# Substitutions in a minibinder against a betaproteobacterial acetyltransferase

Target, an acetyltransferase from Betaproteobacteria (possibly a single domain): MSHQRHRNLLIVGARGFGREVLNYIQNDNPLFTVKGFLDQNVDALAGYDRDVGVVGDPFTYQPLENEAFIAALGDPRQRFKYTATLRDVHHVDFATVVHPRANVAAHSHMRHGCIIAPNVGISCDVEIGEFTHIQEYTVIGHDARIGNWCQINSHCTIAGGAQIGHFVTIHPNCVITANARIGDGVTVGAGSVVIGKIPEGVTILGNPARRFSFTPG

Starting minibinder, 63 residues: MDDDDGLPESVKWAKRLSRRSLETIARIWPDDPARDSDSPEQAEEDAAFYEAARARLAELARR

A model of the two together, with the target as the first chain:
Amino acid sequence: MSHQRHRNLLIVGARGFGREVLNYIQNDNPLFTVKGFLDQNVDALAGYDRDVGVVGDPFTYQPLENEAFIAALGDPRQRFKYTATLRDVHHVDFATVVHPRANVAAHSHMRHGCIIAPNVGISCDVEIGEFTHIQEYTVIGHDARIGNWCQINSHCTIAGGAQIGHFVTIHPNCVITANARIGDGVTVGAGSVVIGKIPEGVTILGNPARRFSFTPG
Amino acid sequence: MDDDDGLPESVKWAKRLSRRSLETIARIWPDDPARDSDSPEQAEEDAAFYEAARARLAELARR
Repeated sequence: MSHQRHRNLLIVGARGFGREVLNYIQNDNPLFTVKGFLDQNVDALAGYDRDVGVVGDPFTYQPLENEAFIAALGDPRQRFKYTATLRDVHHVDFATVVHPRANVAAHSHMRHGCIIAPNVGISCDVEIGEFTHIQEYTVIGHDARIGNWCQINSHCTIAGGAQIGHFVTIHPNCVITANARIGDGVTVGAGSVVIGKIPEGVTILGNPARRFSFTPG
Repeated sequence: MDDDDGLPESVKWAKRLSRRSLETIARIWPDDPARDSDSPEQAEEDAAFYEAARARLAELARR
């Protein structure tokens, strides 16, 4: 029987989501031992009682042969930024972590670097791209396709056949209706219902969700 | 990050990125990342990162 070897895991990002991922691994995943965090702030865990700490900066860390990496950054652009040297210079192994309480049906596939949180449901024939994170209590219907570098937050429903591009952020409590098409770089505001085709790069909000522009000030 | 030849950290990082990564940054980062950042410090860092990547990509395209 072929077994995946235990590996030392480094978590890129030592903030709130990093602490969540640490908990997912230490309590529930026997395949990894967490070596520590990579964060530019050596004191990022100050005030938090944890048995591992910040062990390096993601831009200067020198990986070892037996190490695997996971990117615990909620914002896809920050996730892309803070993994760039590890990806482009060191070509490290970015593992996919699926929580044991997630339900992933047959014939669904995830690329590397994903985090699938507890109580996520993924139906059959789903494709999920690299470095995409799916948070607690989100369900994904059959034949859905989710691109690379997405952040799908908690309590979302992604209905069957939905097609979600790259670098998409879906805030909590959204419904992406069947066969909806969401372009790259879209942000979907919390509580939205998305119908039809959404062009790339826009922010949408509401039921039905419509283009929304932030005006600071 | 202090032992470089005096180049800004953002320029140093941009020189190390693959063309694919540079093209991705140019497509997904806005020209004014302050609109999407959570703090002034993050906005400044993101702007420097974006500008270095854009400049590097333009340099490569001229070859």

The site centred on a helical stretch of the target from R77 to V89, flanked by the loop residues F59, F167 and D184. In the starting design, binder helix 1 lay against target F59 and V89, and the following loop met A84 and D88. Helix 2 covered target R77, F80 and F167, while helix 3 faced Q78 and K81. All structures and binding outcomes here came from prediction, not measurement. Each mutant was made from, and compared with, the best design so far, termed the incumbent.

1. I25→L/I28→E was predicted to be far worse. Binder I25 had rested on target F80, and I28 on R77 and F167, but the mutant could not be placed reliably. Putting a carboxylate against an aromatic patch was a plausible cause, although the altered branching at position 25 may also have mattered.

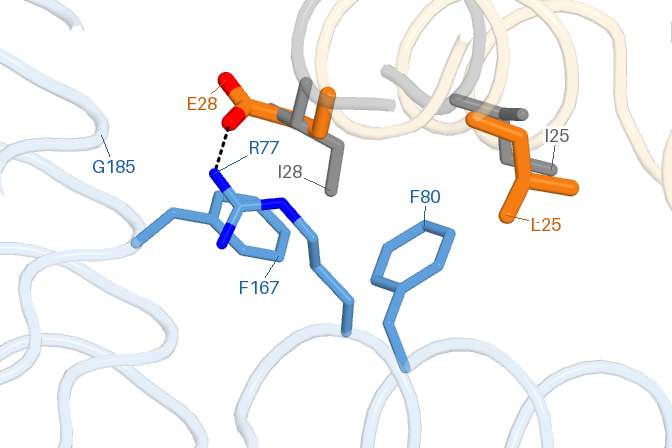
I25→L and I28→E near target R77, F80 and F167, with old side chains in gray, new ones in orange and target residues in blue. These views use one predicted model apiece and draw its polar contacts as dashes; the text goes by what most predictions agree on, which may be fewer bonds.

2. The binder bearing D36→Q/E45→V fell far short of the incumbent in the predictions. Binder loop residue D36 had formed a salt bridge with target R77, while E45 in helix 3 had only grazed Q40, K81 and Y82. No dependable binding mode emerged. The pair removed negative charge near basic target residues and put a poor helix former into helix 3, and these effects could not be separated.

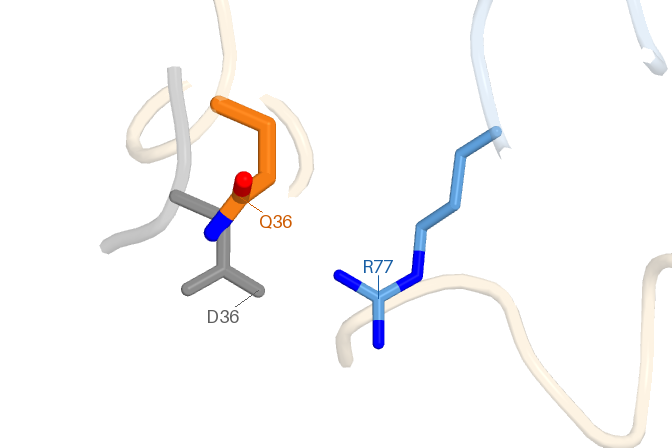
D36→Q beside target R77.

3. The R16→N/F49→W form was predicted to grip the target about as tightly as the incumbent, which was retained. Binder N16 largely gave up the arginine's packing on target V89, whereas W49 lay on target K81 as the phenylalanine had. New contacts from binder E9 to target T60, and from binder W13 to T85 and V89, may have offset the loss.

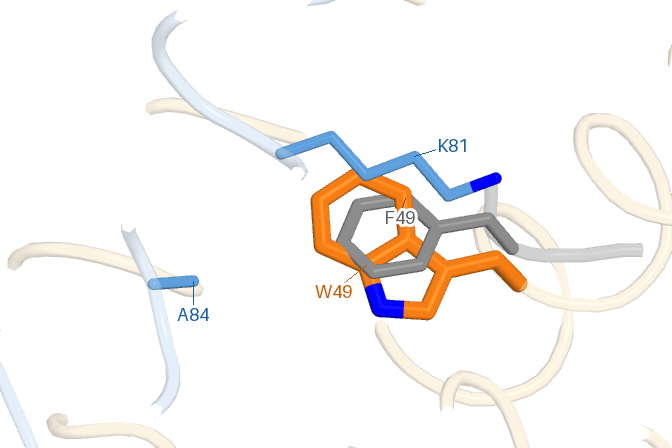
F49→W beside target K81 and A84.

4. For P30→D/Q42→V/D46→N, the computed call was worse. Binder D30 gained a salt bridge to target R77, and binder R16 a hydrogen bond to the F59 backbone. In helix 3, however, V42 lost the hydrogen bond to target Q78, and N46, though hydrogen-bonded to Q78 and K81, could not pair with the lysine's charge. These polar losses probably outweighed the gains.

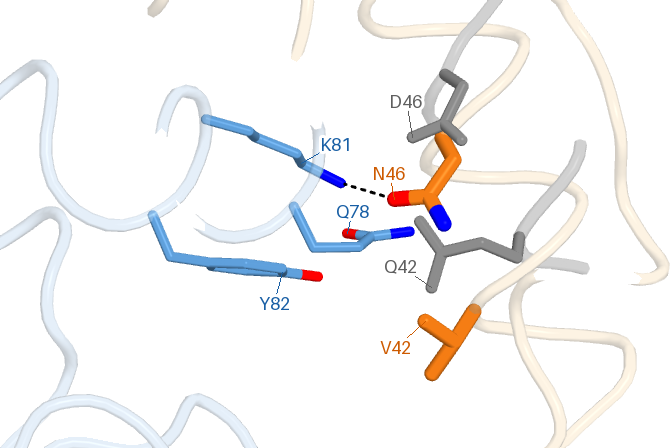
Q42→V and D46→N near target Q78, K81 and Y82.

5. The binder bearing T24→S/I28→W/D46→Y was predicted to underperform the incumbent by a wide margin. It had no convincing placement on the target. Serine removed a methyl group near target F80 and F167, tryptophan added bulk beside R77 and F167, and tyrosine removed the charge paired with K81. Any of these could have been responsible.

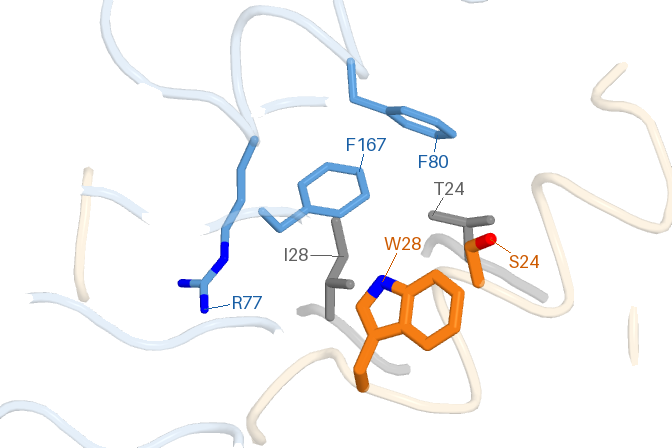
T24→S and I28→W laid onto the earlier design's pose, with target R77, F80 and F167.

6. The S18→N/W29→F form was expected to hold the target less tightly. Binder N18 kept the hydrogen bonds to target D88. At the end of helix 2, F29 stayed on target R77 but exchanged K81 for F80. Binder D36 also lost its salt bridge to R77, while binder W13 gained contact with target T85. The rearrangement around R77 may have been costly, but neither substitution was tested alone.

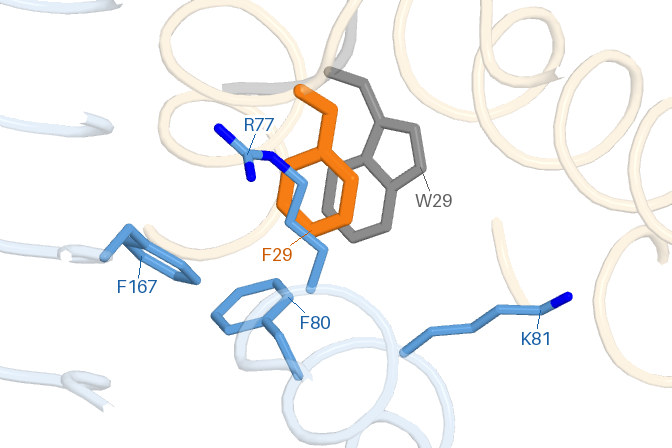
W29→F among target R77, F80, K81 and F167.

7. W13→A/A47→V was predicted to be far better, and this mutant became the incumbent. Binder A13 still touched target F59, binder E9 gained packing on T60, and position 47 made no lasting target contact before or after. The contacts did not explain so large a gain. A smaller residue may have let helix 1 settle more easily, or valine may have altered the binder's internal packing.

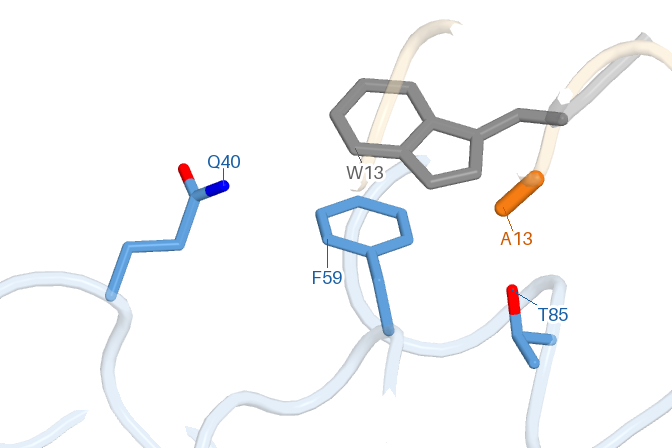
W13→A near target Q40, F59 and T85.

8. The binder bearing W29→F/E45→Q underperformed the new incumbent when modelled. Binder F29 retained target R77 and added F167, while Q45, like the glutamate, only brushed Q40 and K81. No lost contact accounted for the decline, leaving both the smaller ring and the missing charge as candidates.

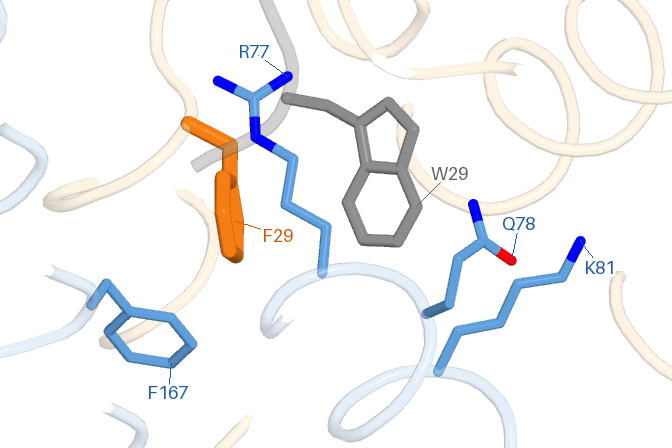
W29→F near target R77, Q78, K81 and F167.

9. The I28→V/W29→F form was predicted to grip far less tightly. Binder I28 had lain against target R77, F80 and F167, whereas the shorter valine met F167 and D184. Because F29 made the same contacts as in mutant 8, the steeper decline suggested that the reach of isoleucine at position 28 mattered.

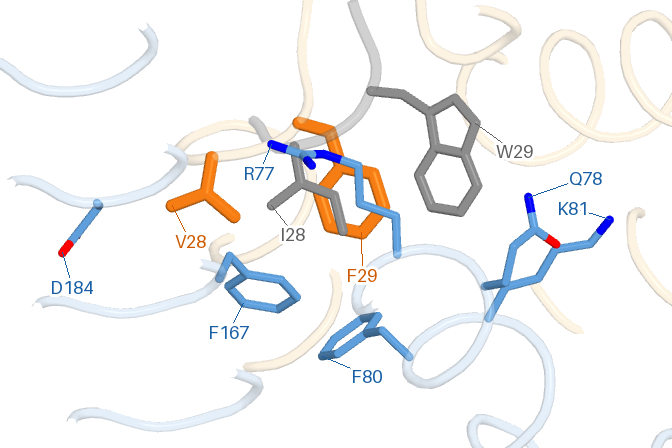
I28→V and W29→F with target R77, F80, F167 and D184.

10. For I25→Q/D36→E, the computed call was far worse. The model found no trustworthy arrangement of the complex. Glutamine put a polar amide where binder I25 had covered target F80, a likely penalty. Glutamate kept the charge that had paired with target R77, although its extra length could also have contributed.

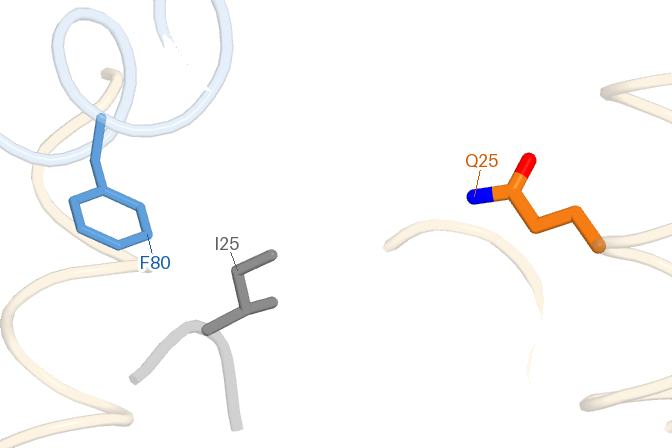
I25→Q laid onto the earlier design's pose, beside target F80.

11. The binder bearing A14→V/D36→S was predicted to outperform the incumbent and replaced it. Binder S36 gave up the salt bridge to target R77 and lay only lightly against D75, R77 and Q78, so that bridge was dispensable here. Binder E45 gained a salt bridge to target K81. Position 14 in helix 1 had no persistent target contact with either residue, making any contribution from valine probably indirect.

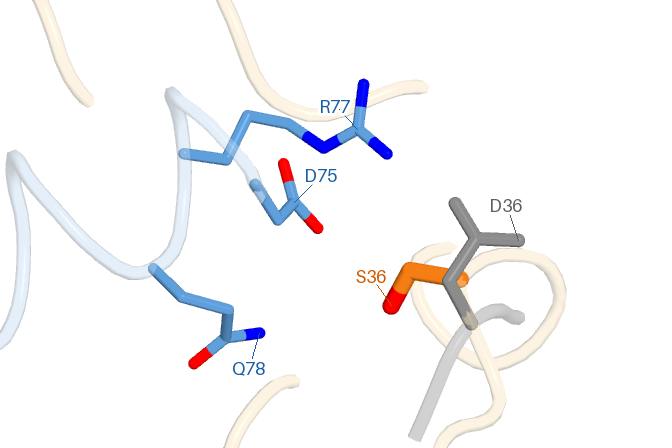
D36→S near target D75, R77 and Q78.

12. The A13→S/P30→A/E44→R form was expected to grip more tightly and was carried forward. Binder S13 remained at the fringe of target F59 and T85, A30 lost the proline's contact with R77, and R44 stayed off the interface. Elsewhere, binder R27 gained salt bridges to target D184 and E200, and binder E9 packed against F59. Binder I28 lost contact with target F80, and E45 a hydrogen bond to Q40. The benefit may therefore have come from a shift in how the binder sat.

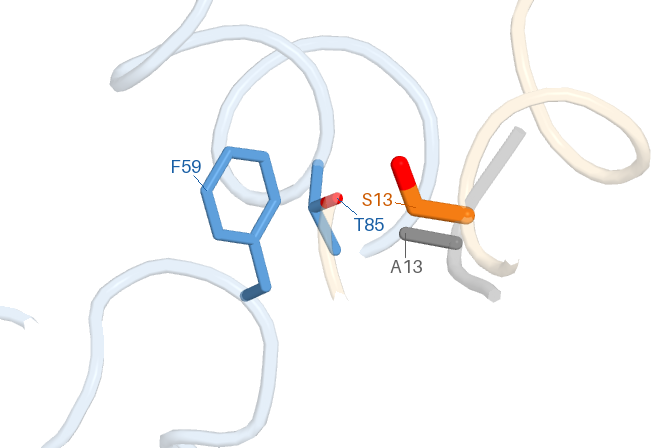
A13→S beside target F59 and T85.

13. R16→I/I28→D was predicted to be worse. Binder I16 still met target V89, and D28 kept both the contact with F167 and the backbone hydrogen bond to R77. However, binder R27 lost its salt bridges, and W29 moved from target F80 to K81. An acid next to R27 may have disturbed its pairing with target D184 and E200, besides suiting the aromatic patch poorly.

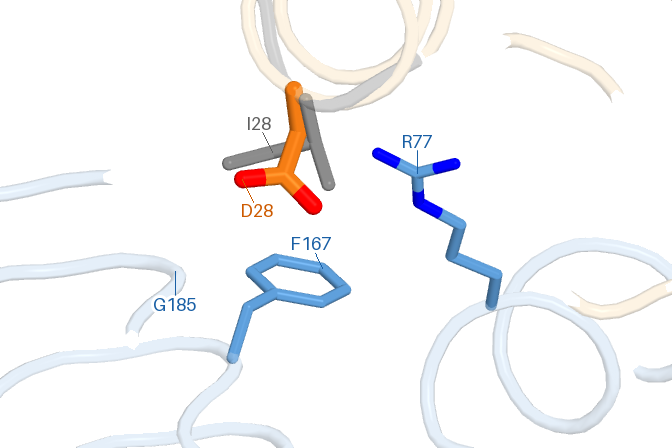
I28→D near target R77, F167 and G185.

14. The binder bearing W29→F/R35→A performed like the incumbent in the predictions and was not kept. Alanine removed a binder loop charge close to the similarly charged target R77, while F29 lost contact with F80. Among other changes, binder I28 regained target F80 and P33 formed a backbone hydrogen bond to R77, but binder R27 lost its bridge to D184. Gains and losses may have cancelled.

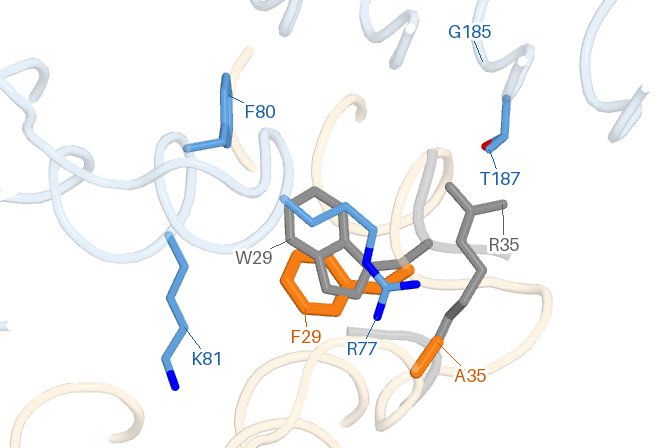
W29→F and R35→A with target R77, F80, K81 and T187.

15. The R35→A/E45→Q form was predicted to hold the target about as tightly, leaving the incumbent in place. Binder A35 shed the like charge near target R77 along with most of the packing there, and Q45 lost the salt bridge to K81. Relief of repulsion may have balanced the lost attraction, or neither may have mattered much.

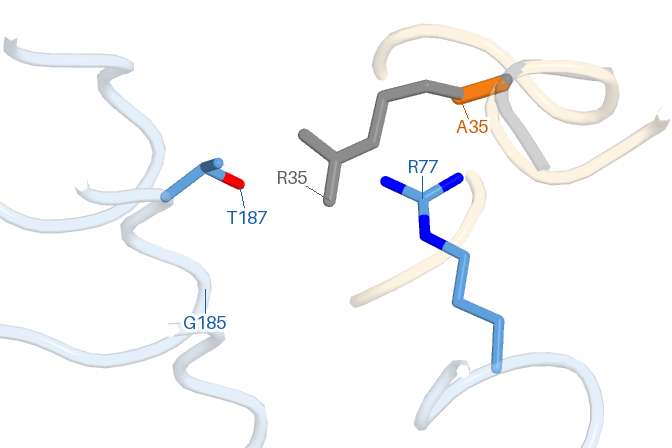
R35→A near target R77, G185 and T187.

The best design was mutant 12, which carried W13→S/A14→V/P30→A/D36→S/E44→R/A47→V relative to the start. It was predicted to be far better than the starting design, with a confidently modelled interface.

Final sequence: MDDDDGLPESVKSVKRLSRRSLETIARIWADDPARSSDSPEQAREDVAFYEAARARLAELARR

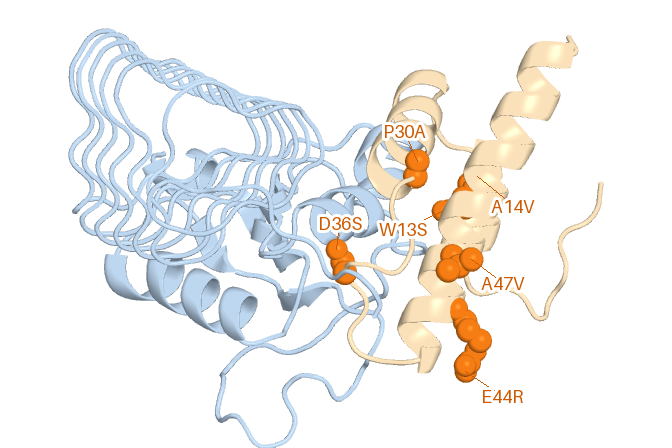
The final complex, with the target in pale blue, the binder in pale orange and side chains that differ from the start as orange spheres.

Overall, the predictions favored a largely nonpolar face on binder helix 2, with T24, I25, I28 and W29 covering target F80, F167 and R77. Every mutant that replaced I25 or I28 ranked lower, although each also carried another substitution. Tryptophan was the safer choice at position 29, as phenylalanine broke even only alongside R35→A.

Polar partners surrounded this core in the favored design. Binder S18 and S21 hydrogen-bonded to target D88, binder R27 paired with D184 and E200, and binder D46 engaged Q78 and K81. Small residues at binder positions 13 and 36 and valines at 14 and 47 accompanied the gains, while positions 16, 35, 45 and 49 each accepted a change in at least one combination. The predictions argued against acidic, shorter or much bulkier side chains at binder position 28, a polar one at 25, and removing the Q42 hydrogen bond together with the D46 charge.